# Fitting a minibinder to bacterial transaldolase

The surface of bacterial transaldolase that this binder covers is a mix of helix and loop, with nonpolar side chains and exposed backbone set among charged residues. The binder is a 65-residue protein with three helices. Every effect on binding described here rests on a computed assessment of a computed structure, and none has been measured.

Target sequence: MKIFSTAPEGNELAQYVGVDYIKLSISTIESVTDWMKKNDNIAQPLLANIDILLMISHKYTTDANLLLEKRKIQEWKQVFNDWFTRCESKIPAKYRDGIKENGDALFEELEQYGQ

Starting binder sequence: SYVLTERQEELVQLQGARLQRQLKKKGIVMTVEEAINKVRDIYIKAEEDPANDDEFVALMNFLKQ

Predicted complex (target, then binder):
């Protein structure tokens, strides 16, 4: 077992926590996208889950790249775009553009990953 | 020689993917497999001999950049 810094993530066992939460985040995103296909709720947890996945990937010494497929990322992006199209007029106007812009930016970053 | 556990091998693979991405940002070309092999070697050397710990720590700090 190795230690390499005083930070909370600075040891081998903490890195395993990061790996496990990356896997959990991916599994959760699959569940959330299935839910979004069948629901028109203007609140959605998809972008939060992608944000968390990316934060873990940035903070830890590991990368989601080998655990993600580019085809899956595109499927998730399509779910987000379809949801936004269906819910756009119900989202209060003051949030509408910002949600789309932030979602697009998250997917742009996520698309740098994947096999 | 030290043999990585299944969990350590999984960690090394994901760290190798990170290494490849960070090197690419600096214009250094390396395949993902070459990067994984480099991380694995550094990990094994650090497990076998504490004298190699500085290289392991330097690698981990590089991966977080």
């Amino acid at each position: 077992m190795k230690i390499f810094s005083t930070a909370p993530e600075g040891n081998e066992l903490a890195q395993y926590v990061g790996v496990d939460y990356i896997k959990l985040s991916i599994s959760t995103i699959e569940s959330v996208t299935d839910w979004m296909k069948k629901n028109d709720n203007i609140a959605q947890p998809l972008l939060a889950n992608i944000d968390i996945l990316l934060m873990i990937s940035h903070k830890y010494t590991t990368d989601a790249n080998l655990l993600l497929e580019k085809r899956k990322i595109q499927e998730w992006k399509q779910v987000f775009n379809d949801w936004f199209t269906r819910c756009e007029s119900k989202i209060p106007a003051k949030y509408r553009d910002g949600i789309k812009e932030n979602g697009d930016a998250l997917f742009e970053e996520l698309e740098q990953y994947g096999q | 020689s030290y043999v990585l556990t299944e969990r350590q091998e999984e960690l090394v693979q994901l760290q190798g993917a990170r290494l490849q991405r960070q090197l690419k940002k600096k214009g250094i070309v390396m395949t993902v497999e070459e990067a994984i092999n480099k991380v694995r070697d550094i990990y094994i050397k650090a497990e076998e001999d504490p004298a190699n710990d500085d290289e392991f720590v330097a690698l981990m700090n590089f991966l977080k950049q």

The binder's first helix lies against target Y16, V19 and K23 and the loop from Y60 to L67. Its second helix meets target K2 and E12, and its third covers target K2, F4, E9 and T61. Each variant is made from the best design so far, called the template, and compared with it. All edits are to the binder.

## 1. L63Y

Is binding gained or reduced with L63Y?

Prediction: Reduced, by a large margin. Binder L63, in the third helix, rests against target T61. With tyrosine there, the binder cannot be placed reliably on the target, so its new contacts are unknown. The larger, rigid ring may not fit where leucine does. The template keeps L63.

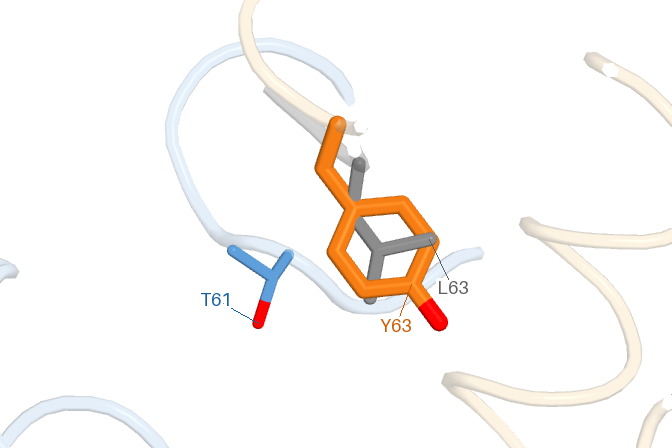
L63Y beside target T61, with the old side chain in gray, the new one in orange and the target in blue. Dashes in these pictures mark polar contacts in a single prediction; the text counts only contacts that most of the models share.

## 2. F56G

Does F56G leave binding unchanged?

Prediction: No, modelled binding goes down. The ring of binder F56 extends from the third helix onto target K2 and F4, whereas glycine only grazes F4. Other contacts go too, including the hydrogen bond from binder Y43 to target E12. Lost nonpolar packing is a likely cause, and glycine may also loosen the helix. F56 stays.

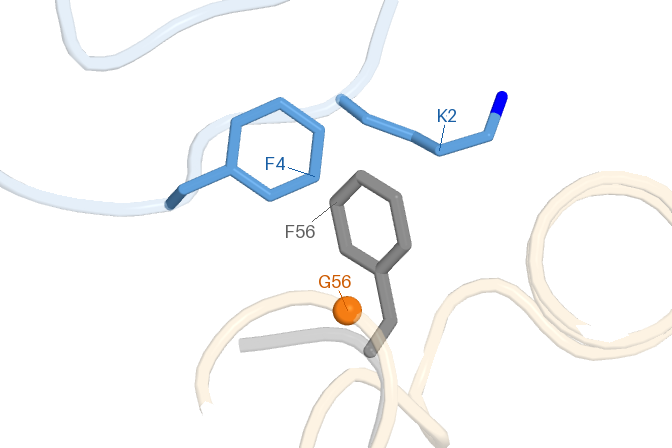
F56G with target K2 and F4.

## 3. R18L

Is there any reason to worry about binding with R18L?

Prediction: Yes, binding is expected to worsen sharply. Binder R18, in the first helix, hydrogen-bonds to the backbone of target S57, Y60 and T62 while lying along T61, T62 and D63. The leucine variant yields no trustworthy model of the complex. A leucine side chain cannot donate hydrogen bonds, which suggests that this stretch of target backbone needs a polar partner. The edit is dropped.

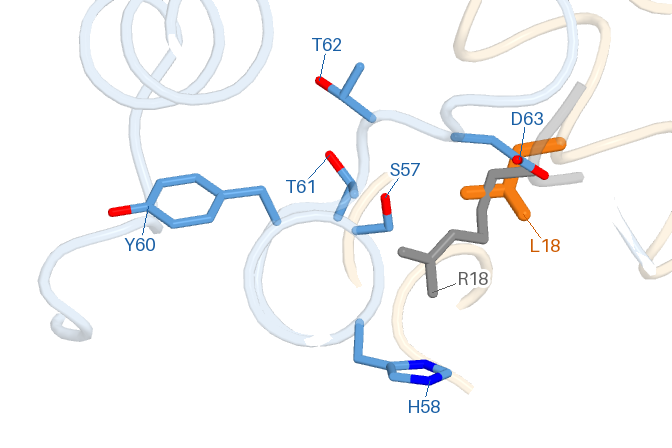
R18L with target S57, H58 and Y60 through D63.

## 4. L11R, A17K and K64N

What affinity change is expected when L11R, A17K and K64N are made together?

Prediction: A large decrease. In the template's first helix, L11 lies against target Q15 and Y16, and A17 against target L66. In its third, K64 forms a salt bridge with target E9 and touches T61. The variant's position on the target is too uncertain to interpret. Placing a charge at the packed L11 site could be costly, but no single edit can be blamed. None is carried forward.

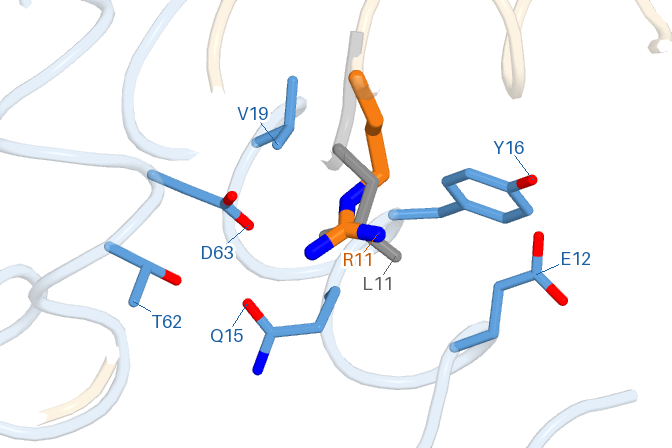
L11R with target E12, Q15, Y16, V19, T62 and D63.

## 5. Q15I

How should the Q15I variant rank against the template?

Prediction: Below it. Binder Q15, in the first helix, sits against target T61 and hydrogen-bonds to it. Isoleucine cannot make that bond and merely brushes target T62. Nearby, binder L11 changes partners and binder Q8 loses its hydrogen bond to target E12. The site seems to prefer an amide that can reach the threonine, and the template keeps its glutamine.

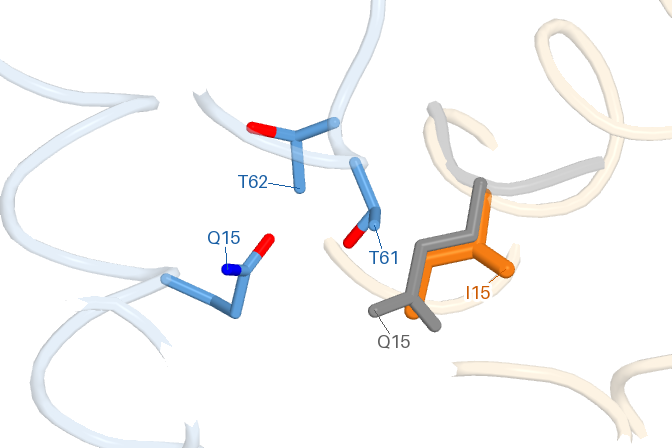
Binder edit Q15I with the target's own Q15, T61 and T62.

## 6. L14W

Does L14W raise, lower or preserve binding?

Prediction: It lowers computed binding. Binder L14, in the first helix, nestles among target V19, T62 and L67. Tryptophan keeps these neighbours and adds I22, K23, D63 and L66. However, binder Q15 and M60 lose their packing against target T61, and binder R18 loses its bond to the target T62 backbone. The bulky ring may gain local contact by spoiling the fit elsewhere. L14 stays.

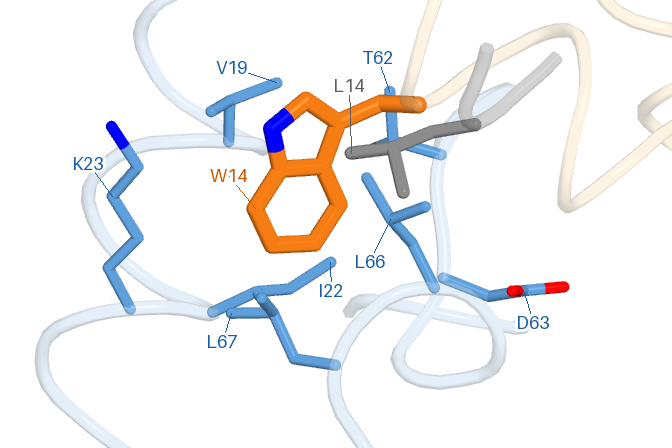
L14W with target V19, I22, K23, T62, D63, L66 and L67.

## 7. L4P

Is binding gained or reduced with L4P?

Prediction: Neither; it is expected to stay about the same. Binder position 4 lies in the loop before the first helix, and neither leucine nor proline makes lasting contact with the target. Binder Y43 loses its hold on target E12 while binder Q15 gains contact with target T62, with little net effect. The template is unchanged.

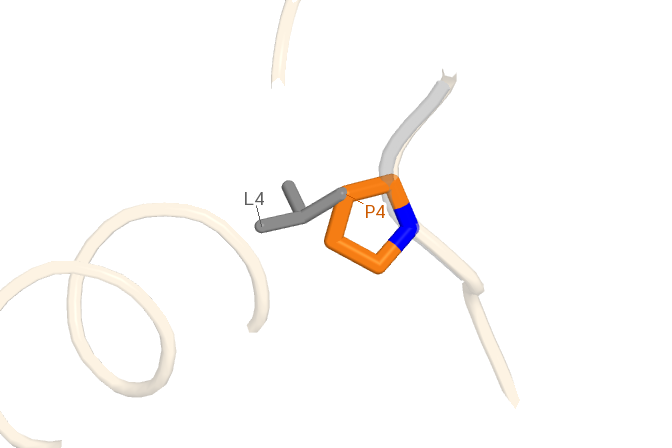
L4P, with no target residue near enough to be drawn.

## 8. A17K

Does A17K alone leave binding unchanged?

Prediction: No, modelled binding falls. Lysine at this first-helix position keeps alanine's contact with target L66 and adds a hydrogen bond to target Q115. Yet the losses seen with L14W recur at target T61 and T62, so a longer side chain may unsettle the binder on that loop. The drop is smaller than in variant 4, suggesting that L11R, K64N or both contributed there. A17 stays.

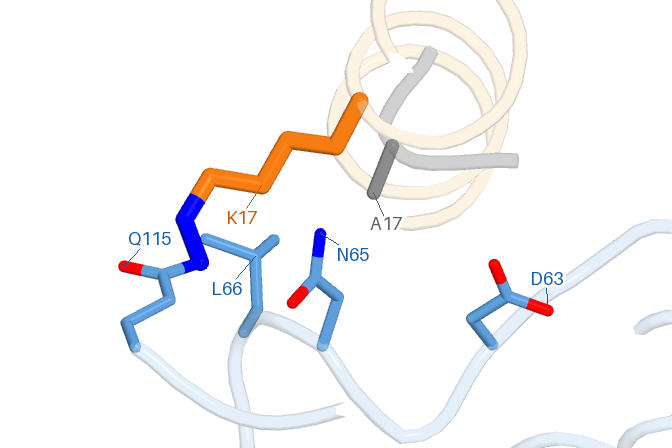
A17K with target D63, N65, L66 and Q115.

## 9. M60T

Is there any cause for concern about binding with M60T?

Prediction: Yes, binding is predicted to be much weaker. Binder M60, in the third helix, touches target F4 and T61, and so does threonine, so the local contacts do not explain the drop. Elsewhere, binder Y43 disengages from target E12, and binder K64 loses packing against target E9. Perhaps the shorter, branched side chain alters how the binder sits. The template keeps M60.

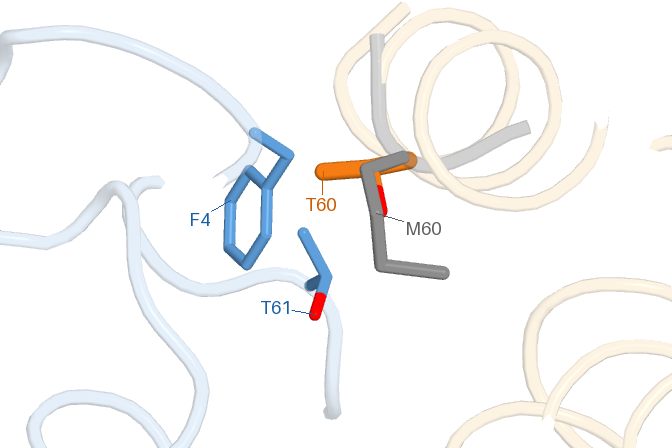
M60T with target F4 and T61.

## 10. E47S

What is the expected affinity change for the E47S variant?

Prediction: None to speak of. Binder E47, in the second helix, lies against target K2 but also near the negative charge of target E12. Serine removes that like-charge pairing and gives up most of the K2 contact. The two effects may cancel, or both may be minor. The edit is not adopted.

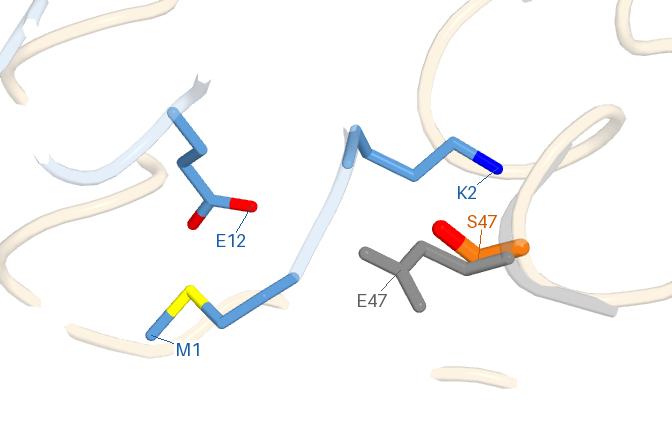
E47S with target M1, K2 and E12.

## 11. K64Q

Where should the K64Q variant rank relative to the template?

Prediction: Above it. Near the end of the third helix, lysine forms a salt bridge with target E9. Glutamine gives up that bridge, stays against target T61 and hydrogen-bonds to the backbone of target K59. Exposed salt bridges often contribute little, and a neutral amide that reaches the backbone may suit this site better. The predicted gain comes even though binder R18 loses its bond to target T62 and binder R21 its bridge to target D63. K64Q enters the template.

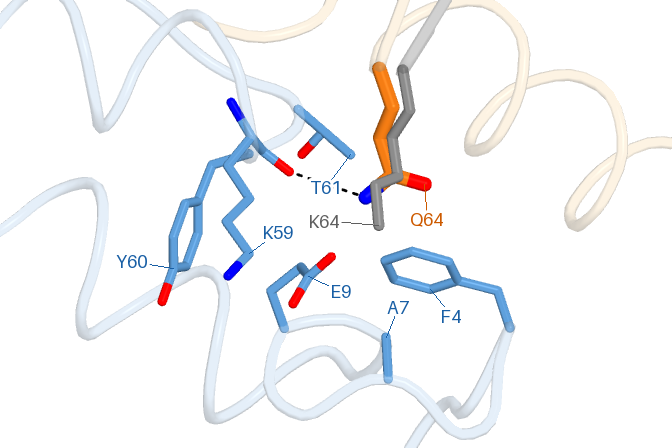
K64Q with target F4, A7, E9, K59, Y60 and T61.

## 12. R7K

Does R7K raise, lower or preserve binding?

Prediction: It raises computed binding. Binder R7, early in the first helix, rests on target Y16 and forms a salt bridge with target D20. Lysine keeps only the Y16 contact. Farther along the helix, the backbone of binder A17 gains a hydrogen bond to target N65, and binder R21 settles against target N65 and Q112. Releasing D20 may let the helix sit better at its far end. R7K joins K64Q in the template.

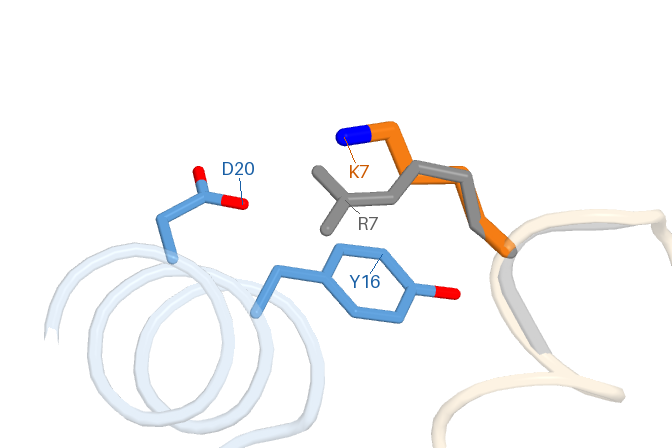
R7K with target Y16 and D20.

## 13. A17T

Is binding gained or reduced with A17T?

Prediction: Greatly reduced. Threonine touches target N65 and L66, but the hydrogen bond that alanine's backbone makes to N65 is gone. Binder R18 gains bonds to the target backbone, while binder R21, E47 and Q64 lose interactions with target Q112, M1 and E9, respectively. Together with A17K, this suggests that the first helix needs a very small side chain here. The template keeps A17.

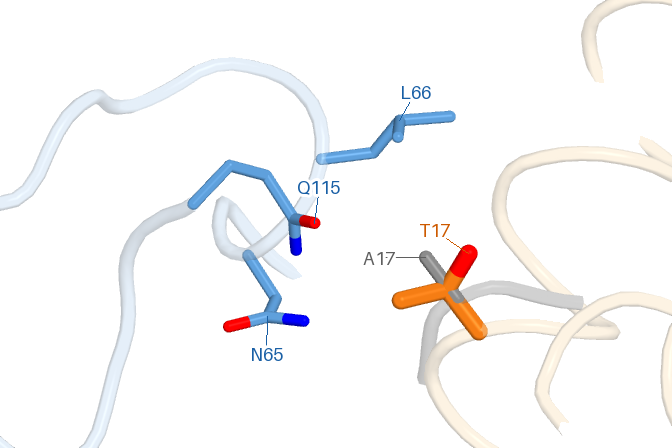
A17T with target N65, L66 and Q115.

## 14. L14V

Does L14V leave binding unchanged?

Prediction: No, modelled binding drops steeply. The shorter valine still meets target T62 but no longer reaches V19 or L67. Among other changes, the bond from binder A17 to target N65 disappears. Since tryptophan also fares worse, this nonpolar site appears to select for leucine's size and shape. L14 is retained.

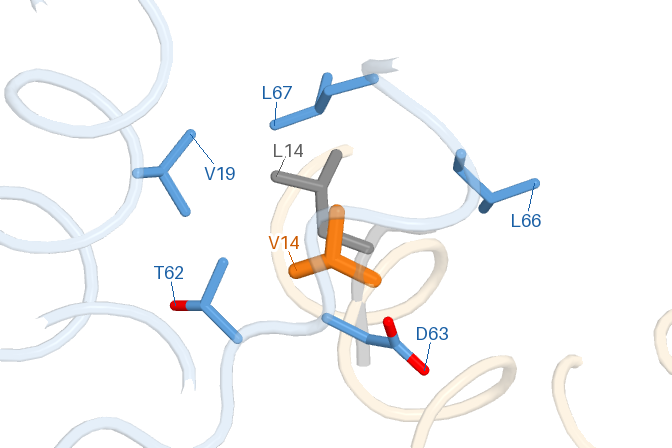
L14V with target V19, T62, D63, L66 and L67.

## 15. R18K, Y43W and N61Q

Is there any reason to worry about binding with R18K, Y43W and N61Q together?

Prediction: No, they are expected to enhance it. Binder K18 keeps arginine's hydrogen bond to the target S57 backbone and its packing along T61, T62 and D63. It adds a bond to the Y60 backbone but lacks the salt bridge to D63 that R18 makes in the current template. Binder R21 now pairs with target D63 and hydrogen-bonds to target Y113, leaving Q112.

In the second helix, binder W43 covers target K2 and E12 as tyrosine does, without the hydrogen bond to E12. Binder position 61, in the third helix, has no persistent target contact before or after. Lysine's ability to donate hydrogen bonds may explain why it is tolerated where leucine is not, but the gain cannot be assigned to any one edit. All three enter the template.

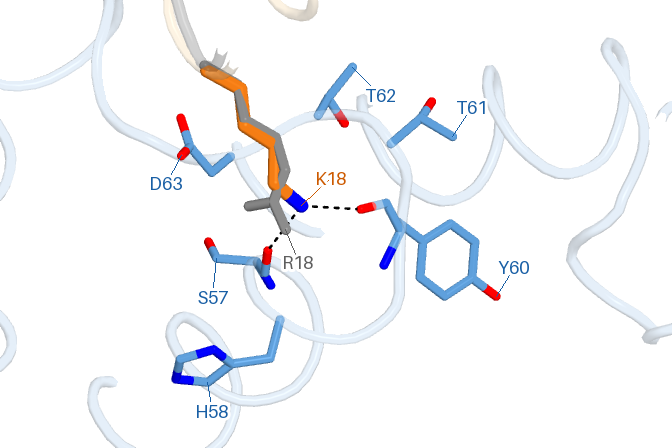
R18K with target S57, H58 and Y60 through D63.

## 16. R21K

What affinity change is expected with R21K?

Prediction: Essentially none. At this first-helix position, lysine preserves arginine's salt bridge to target D63 and its contacts with target N65 and Y113. The hydrogen bond to Y113 is lost, as is the bridge from binder D53 to target K2. A long, positive side chain seems sufficient here. The template keeps R21.

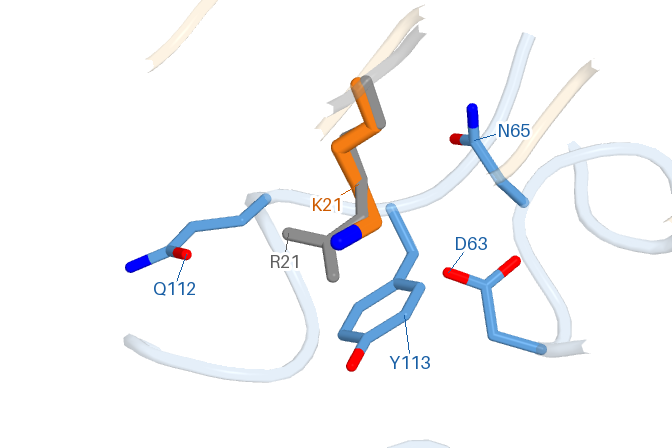
R21K with target D63, N65, Q112 and Y113.

## The resulting design

The best design is variant 15, which carries R7K, R18K, Y43W, N61Q and K64Q. It is predicted to bind far better than the starting design, and its interface is modelled with confidence.

Final binder sequence: SYVLTEKQEELVQLQGAKLQRQLKKKGIVMTVEEAINKVRDIWIKAEEDPANDDEFVALMQFLQQ

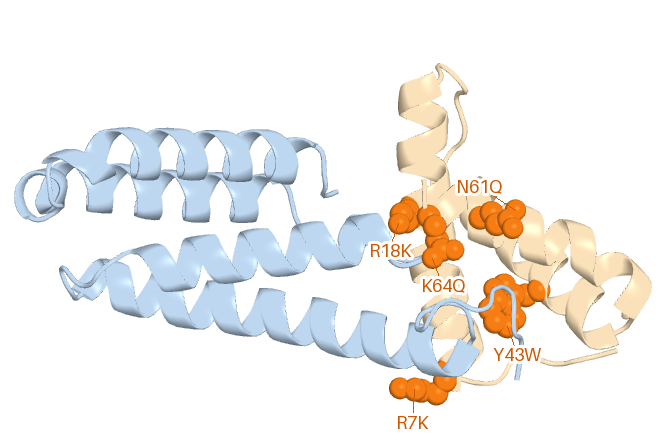
The whole final complex, with the target in pale blue, the binder in pale orange and side chains that differ from the start as orange spheres.

## What this target wants from a binder

The predictions favor a first helix fitted closely to the target loop from Y60 to L67. On the binder, that means a leucine-sized nonpolar residue at 14, glutamine at 15 to bond with target T61, and alanine at 17 beside target N65 and L66. Position 18 suits a long, positive hydrogen-bond donor facing the target backbone. Position 21 accepts arginine or lysine opposite target D63, while lysine is preferred at 7, against target Y16.

In the binder's third helix, the predictions favor substantial nonpolar side chains, F56, M60 and L63, over target F4 and T61, with glutamine at 64 reaching the target K59 backbone. An aromatic residue at binder position 43 covers target K2 and E12 in both the starting and final designs. Binder positions 4 and 47 tolerate the edits tried.

The changes to avoid are shrinking binder positions 14, 56 or 60, enlarging 14, 17 or 63, and replacing the polar side chains at 15 or 18 with nonpolar ones. An extra contact or salt bridge does not guarantee better predicted binding, so each is best judged alongside what happens across the rest of the interface.